A nanobody against UPF0342 protein PRVXT_000759

A phenylalanine lies on one helix of our target, UPF0342 protein PRVXT_000759 from Proteinivoraceae, offering an aromatic ring amid a site rich in glutamines. Nothing here was measured in a lab: every structure and outcome was a computer prediction.

The target sequence: MNVYDYAHKLVKAFKESDDYQQYKEVSEKIKSDSSSVKMLKDFRKKNFELQKLQMQGKEPSQEQMEQIQKLFETISLNKDIETFLMLEQRIGQTMSDIQKIIGDGIKLEFNPLEEEDASSQ

The starting nanobody: QVQLVESGGGSVQAGGSLRLSCAASGKHTSDYNFGWFRQAPGKEREGVAALNRIIGLTYYADSVKGRFTVSLDNAKNTVYLQMNSLKPEDTALYYCAAGHFGKGPLFSTSGAEYWGQGTQVTVSA

Here is the predicted structure of the unmutated complex.
Amino acid sequence: MNVYDYAHKLVKAFKESDDYQQYKEVSEKIKSDSSSVKMLKDFRKKNFELQKLQMQGKEPSQEQMEQIQKLFETISLNKDIETFLMLEQRIGQTMSDIQKIIGDGIKLEFNPLEEEDASSQ
Amino acid sequence: QVQLVESGGGSVQAGGSLRLSCAASGKHTSDYNFGWFRQAPGKEREGVAALNRIIGLTYYADSVKGRFTVSLDNAKNTVYLQMNSLKPEDTALYYCAAGHFGKGPLFSTSGAEYWGQGTQVTVSA
């Protein structure tokens, strides 16, 4: 069995996990409800604005912090959105963990483009 | 239930650095946001830094901005507080706290459901 066969088995195992199956189920519920879709879109848009501020080294204003808190209060009233965001975070973490396992285990030793600094000498 | 264990405290001279760790364990730790708090003798517990893992928001008290950095290692379920350019005024017992993500960022003790035992940081002049 080659590495590509094992990669397909990994995908199969991932798709059979409880978290992935629940994620797919709740995603379908959200897609079928225009109010839930709008709420998720509003959350995504606000999140993008905040990430932009942090990349610029800026802090959220007091008004933006109040809007974030209100948004989380609203999300906590919509069980499907709350569940979706939680599962998305869990799945993202699992994918990151797998990437790290692969990267740590298959660390390429030689990189001729890498420059040594004086302190490493 | 979530258990929080802080480490990395100690004594350092002013201008020095320390890195605090908070290892989280228990059920569904990925559902929680984390924050660092501190309490100096005779003072109320105050928020130092917070991290919301759903939106990636970090927040810092004005007194530590530019000197402290909070980060999360999701694989280890460990929150770090990198403390640089330490001052005697930073001397305190430092606490890690966790609260369910639905409570929003941990800007204050509101929303904190679990607390660690704390780790002492002492900065001498």

Numbering runs sequentially along each chain, without an antibody scheme. Short names such as Phe72, that central ring, belong to the target, and spelled-out names to the binder. Each mutant was built on the baseline, the best design up to then, and compared with it.

We began with aspartate 31 to glutamine, isoleucine 55 to histidine, threonine 58 to glutamine and phenylalanine 101 to tyrosine. The aspartate had touched Met86 and formed a salt bridge with Arg90, while the isoleucine lay against Phe43, Asn47, Ile68 and Phe72. The threonine hydrogen-bonded to Gln54, and the phenylalanine met Glu82 and Met86. This mutant ranked lower, and the model could not place it reliably. Removing a charge pair and putting a polar ring in a greasy patch were both plausible causes.

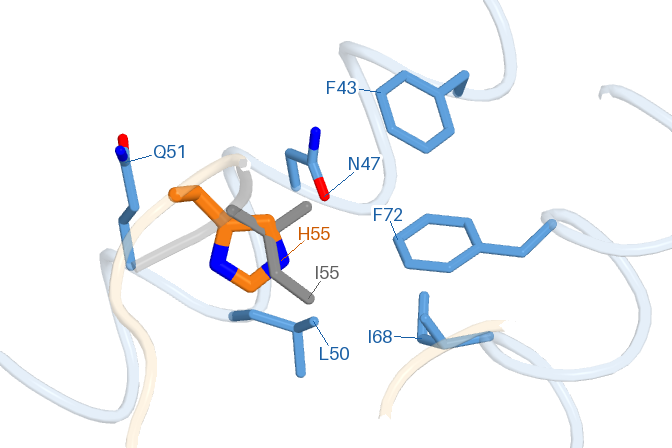
Isoleucine 55 to histidine near Phe43, Ile68 and Phe72, with the old side chain gray, the new one orange and the target blue. Throughout, dashed lines are the polar contacts of just the one model drawn; the text goes by what most predictions agree on, which may be fewer bonds.

Next came glycine 104 to threonine in CDR3, where the glycine only grazed Gln69 and Phe72. The mutant ranked higher and became the baseline. Threonine hydrogen-bonded to Gln69, and phenylalanine 101 now reached Phe72. Probably the side chain both supplied a polar partner and steadied a flexible loop.

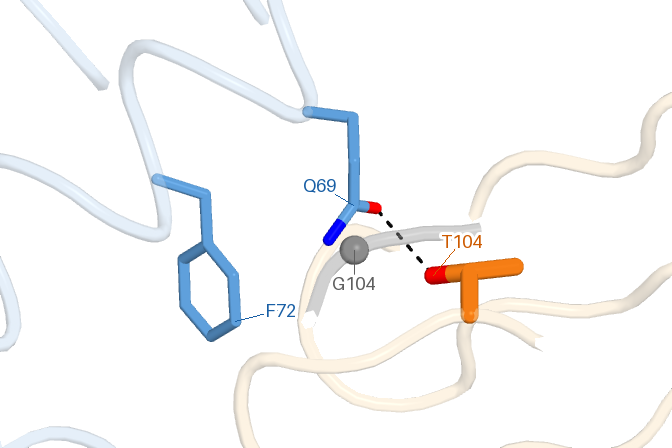
Glycine 104 to threonine beside Gln69 and Phe72.

Then we paired isoleucine 55 to leucine with glycine 102 to arginine. The CDR2 isoleucine rested on Phe43, Ile68 and Phe72, its backbone bonded to Asn47 and Gln51; the CDR3 glycine brushed Phe72 and Glu73. The pair ranked higher, and both were kept. Leucine retained those contacts except Ile68, while arginine formed a salt bridge with Glu82. That new charge pair was the likelier benefit, though neither mutation was tested alone.

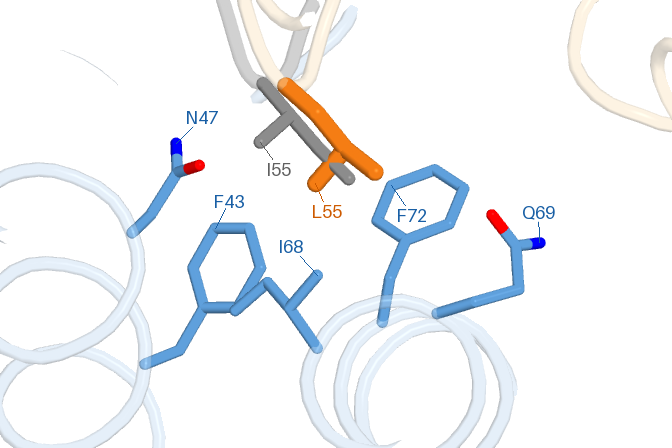
Isoleucine 55 to leucine among Phe43, Ile68 and Phe72.

Asparagine 52 to glycine came with glycine 56 to valine, both in CDR2. The asparagine had just reached Gln69, and the glycine skimmed Gln51 and Gln54. The result ranked lower. Position 52 lost touch with the target, and valine met Asn47 and Gln51, but leucine 55 lost both its backbone hydrogen bonds. Moving a glycine may have reshaped the turn that presented them.

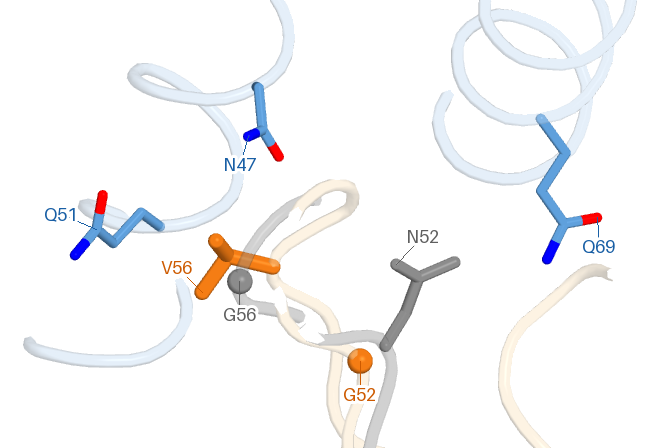
Asparagine 52 to glycine and glycine 56 to valine, with Asn47, Gln51 and Gln69.

In CDR1 we tried serine 30 to threonine, where the serine lightly touched Gln89 and Arg90. The ranking was about unchanged, so serine stayed. Threonine merely brushed Arg90, its extra methyl apparently adding little.

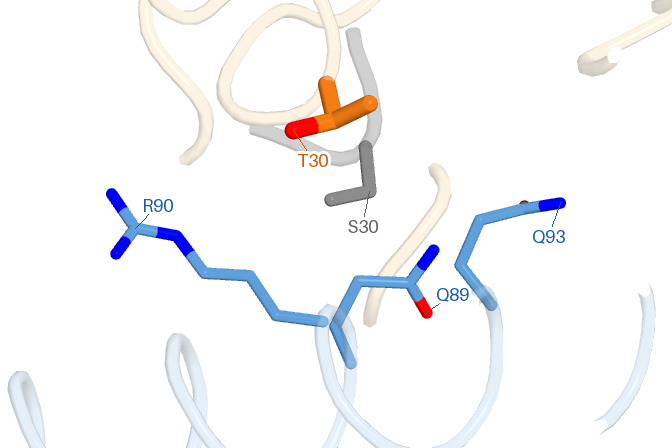
Serine 30 to threonine near Gln89, Arg90 and Gln93.

Arginine 53 to glutamine altered a CDR2 residue that made only glancing contact with Gln89 and Gln93. It ranked higher and joined the baseline. Glutamine hydrogen-bonded to Gln89, although isoleucine 54 let go of Leu85. A shorter, neutral amide seemed a better partner for the target's own amide.

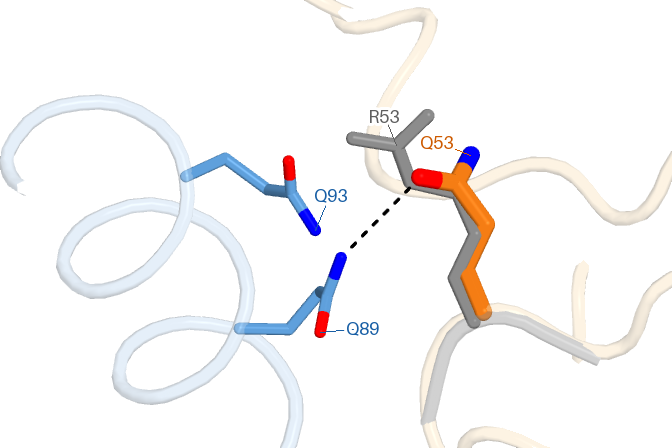
Arginine 53 to glutamine beside Gln89 and Gln93.

The next mutant combined isoleucine 54 to valine, tyrosine 59 to leucine, phenylalanine 101 to tyrosine and arginine 102 to proline. The isoleucine had touched Phe72 and Gln89, the tyrosine Met65, and the phenylalanine Phe72, Glu82 and Met86. The arginine paired with Glu82, though close to the positive Lys79. This combination ranked lower. The binder shifted, positions 54 and 101 left Phe72, and position 59 left Met65. The salt bridges to Glu82 and Arg90 and the bond to Gln89 disappeared, probably outweighing the new packing around Leu85.

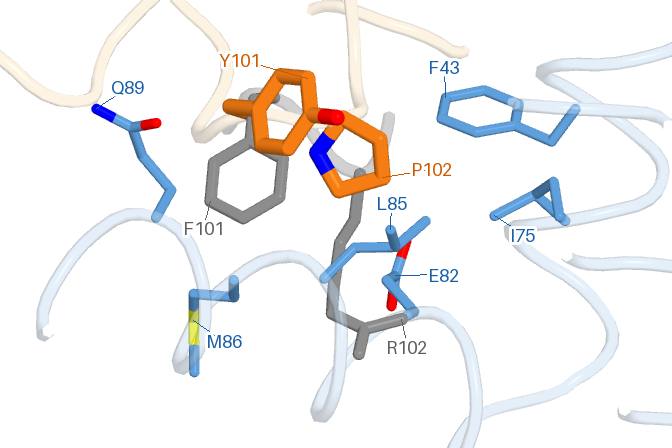
Phenylalanine 101 to tyrosine and arginine 102 to proline near Phe43, Glu82 and Leu85, with the old binder laid onto the new pose.

We then made glutamine 53 to leucine and threonine 104 to valine. The glutamine bonded to Gln89; the threonine, in this baseline, leaned on Gln69 and bonded to Glu73. Together they ranked lower. Leucine hardly reached Gln89, and valine touched Gln69 and Glu73 without bonding. Similar bulk apparently could not replace the polar groups, though their separate costs remained unknown.

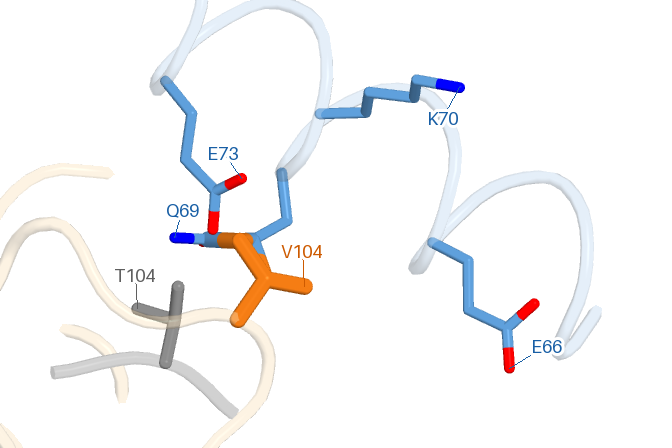
Threonine 104 to valine near Gln69 and Glu73.

Leucine 57 to isoleucine changed a CDR2 side chain lying against Leu50, Gln51 and Met65. The mutant ranked far lower. Isoleucine kept Leu50 and Met65 and traded Gln51 for Gln54, which hardly explained so large a drop. Perhaps branching next to the backbone suited this loop poorly.

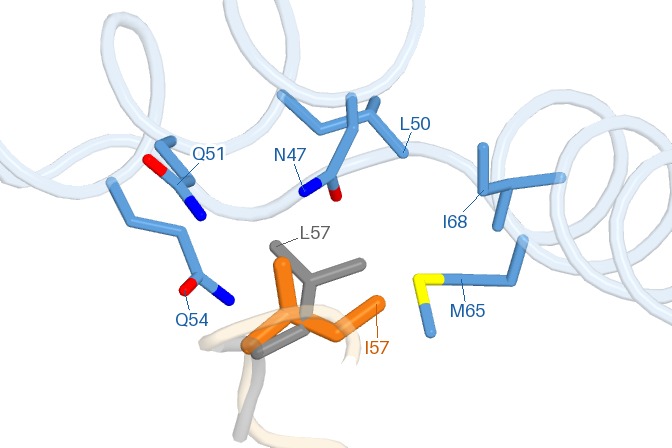
Leucine 57 to isoleucine among Leu50, Gln51, Gln54 and Met65.

Histidine 28 to tyrosine in CDR1 accompanied proline 105 to lysine in CDR3. The histidine lay against Arg90 and hydrogen-bonded to it, while the proline had no lasting target contact by then. This mutant ranked higher, and both mutations carried forward. Tyrosine rested on Arg90 without the bond, and lysine found no steady partner. An aromatic face can suit arginine's positive charge, but the contacts did not settle which mutation helped.

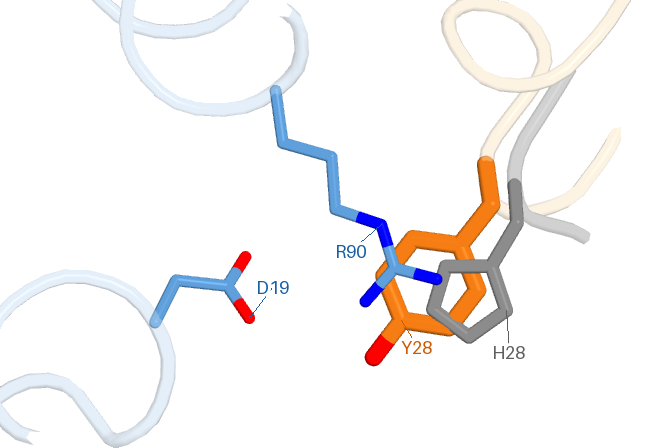
Histidine 28 to tyrosine with Asp19 and Arg90.

Next were tyrosine 59 to arginine and phenylalanine 101 to leucine. The tyrosine covered Met65, and the phenylalanine spanned Phe72, Glu82 and Met86. The pair ranked far lower. Arginine still touched Met65, but leucine reached only Met86. Losing the ring against Phe72 may have mattered, as may placing a charge on methionine.

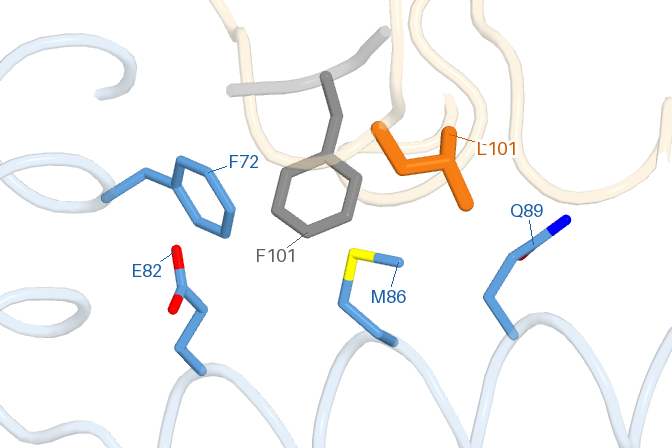
Phenylalanine 101 to leucine near Phe72, Glu82 and Met86.

Tyrosine 28 to asparagine and arginine 102 to phenylalanine replaced the residues meeting Arg90 and Glu82, respectively. Their mutant ranked far lower. Asparagine made no stable contact, and phenylalanine touched Phe72, Ser76 and Glu82 but could form no salt bridge. The added packing seemingly failed to compensate for leaving both target charges less well partnered.

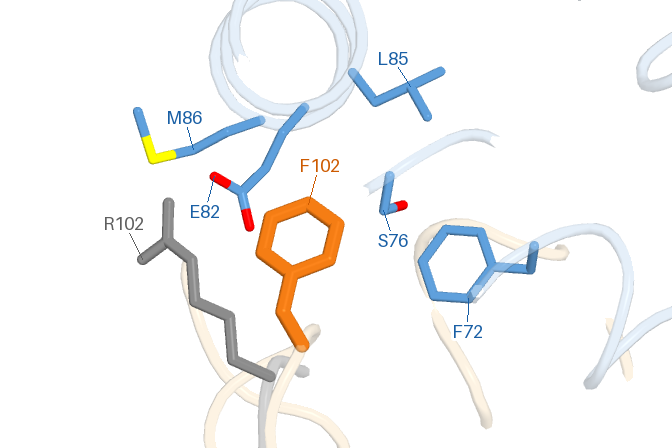
Arginine 102 to phenylalanine near Phe72, Ser76 and Glu82.

Another mutant carried serine 30 to alanine, glutamine 53 to proline, leucine 55 to phenylalanine and leucine 57 to isoleucine. The serine now touched Gln89 and Gln93, and the glutamine bonded to Gln89. Leucine 55 sat on Phe43, Ile68 and Phe72, and leucine 57 on Leu50, Gln51 and Met65. It ranked far lower, with no trustworthy binding position. Isoleucine 57 had already been costly alone, and a proline and a bulky ring may have strained CDR2 further.

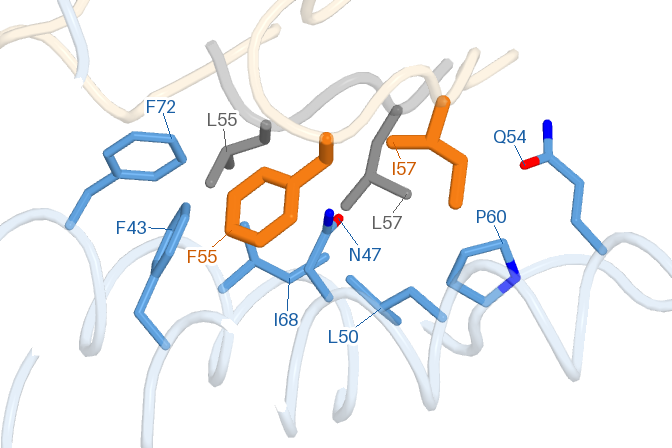
Leucine 55 to phenylalanine and leucine 57 to isoleucine, with Phe43, Leu50 and Phe72.

We followed with isoleucine 54 to leucine and phenylalanine 101 to tryptophan. Both old residues touched Phe72, the isoleucine also meeting Gln89 and the phenylalanine Glu82 and Met86. These ranked lower. Leucine swapped Gln89 for Leu85, and tryptophan kept the same partners. However, aspartate 31 lost Met86 and leucine 55 lost Ile68, suggesting that the new shapes disturbed their neighbors.

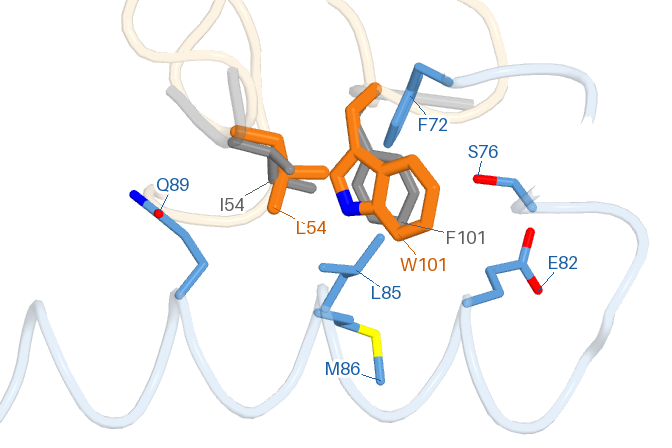
Isoleucine 54 to leucine and phenylalanine 101 to tryptophan around Phe72, Leu85 and Met86.

Serine 30 to asparagine changed just the residue against Gln89 and Gln93. It ranked far lower. Asparagine held Gln93 but lost Gln89. Its wider amide may have fitted poorly, though the contacts explained little of the drop.

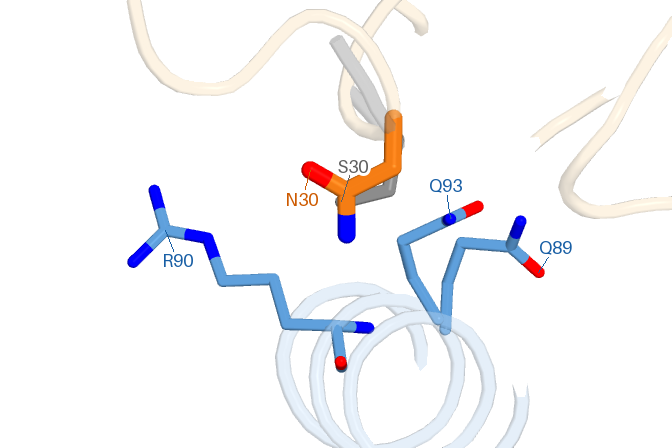
Serine 30 to asparagine beside Gln89, Arg90 and Gln93.

Serine 30 to asparagine was also tried with phenylalanine 101 to tryptophan, the old residues facing Gln89 and Gln93, and Phe72, Glu82 and Met86, respectively. This mutant ranked far lower too. Asparagine touched Arg90 and Gln93, and tryptophan found no new partners. The larger ring offered no rescue, and the asparagine alone could account for the fall.

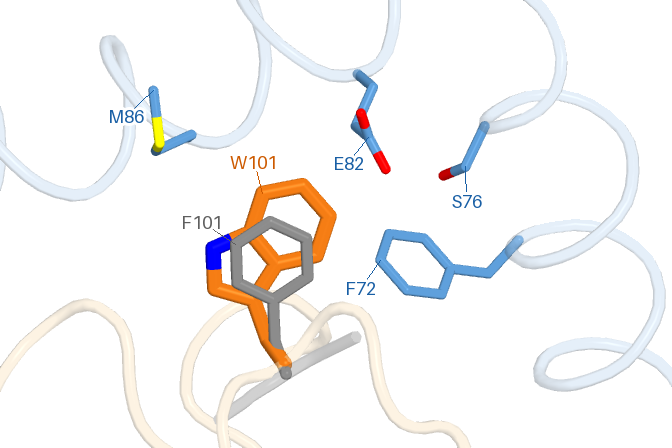
Phenylalanine 101 to tryptophan near Phe72, Glu82 and Met86.

Then came serine 30 to alanine, asparagine 52 to histidine, phenylalanine 107 to leucine and glutamate 113 to aspartate. The serine touched Gln89 and Gln93, the asparagine grazed Gln69, and the two CDR3 residues had no consistent target contact. The mutant ranked higher and became the baseline. Alanine nestled against Gln89, Arg90 and Gln93, histidine reached Phe72, and positions 107 and 113 still made no steady contact. Isoleucine 54 regained Leu85, and tyrosine 59 bonded to the backbone of Met65. Closer packing probably helped, but no single mutation could be credited.

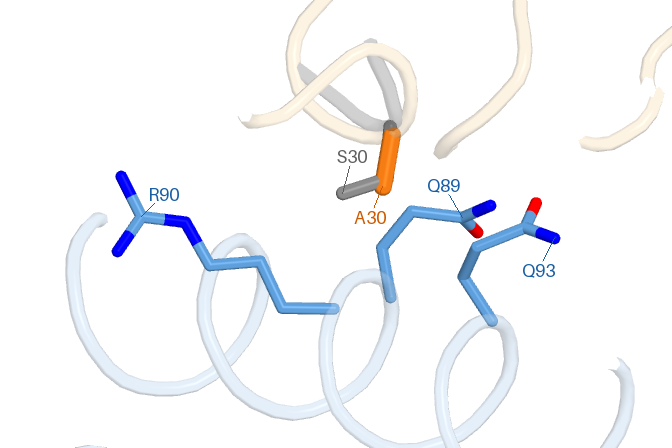
Serine 30 to alanine beside Gln89, Arg90 and Gln93.

That mutant was the best overall, ranking far higher than the start, with a confidently predicted interface.

Its sequence: QVQLVESGGGSVQAGGSLRLSCAASGKYTADYNFGWFRQAPGKEREGVAALHQILGLTYYADSVKGRFTVSLDNAKNTVYLQMNSLKPEDTALYYCAAGHFRKTKLLSTSGADYWGQGTQVTVSA

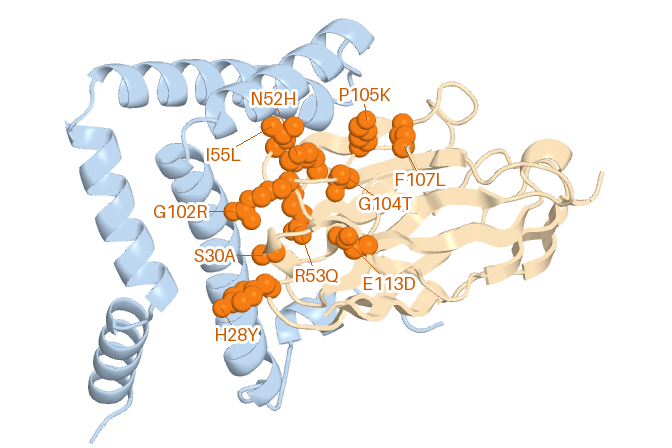
The final complex, target pale blue and binder pale orange, with side chains that differ from the start as orange spheres.

So what did this target want? The predictions favored surrounding Phe72 with histidine 52, isoleucine 54, leucine 55 and phenylalanine 101, with leucine 55 also covering Phe43 and Ile68 and bonding through its backbone to Asn47 and Gln51. Nearby, they favored leucine 57 on Leu50 and Met65, and tyrosine 59 on Met65. The charged residues were best met by arginine 102 at Glu82, and by aspartate 31 and tyrosine 28 at Arg90. Neutral hydrogen-bonding side chains suited the polar surface: glutamine 53 at Gln89, threonine 58 at Gln54, and threonine 104, although its contacts varied between models. Position 30 did best small.

The clearest things to avoid were isoleucine at 57 and asparagine at 30, each costly alone. Mutants that replaced phenylalanine 101, removed a salt bridge or moved the CDR2 glycine also ranked lower, though always with other mutations present.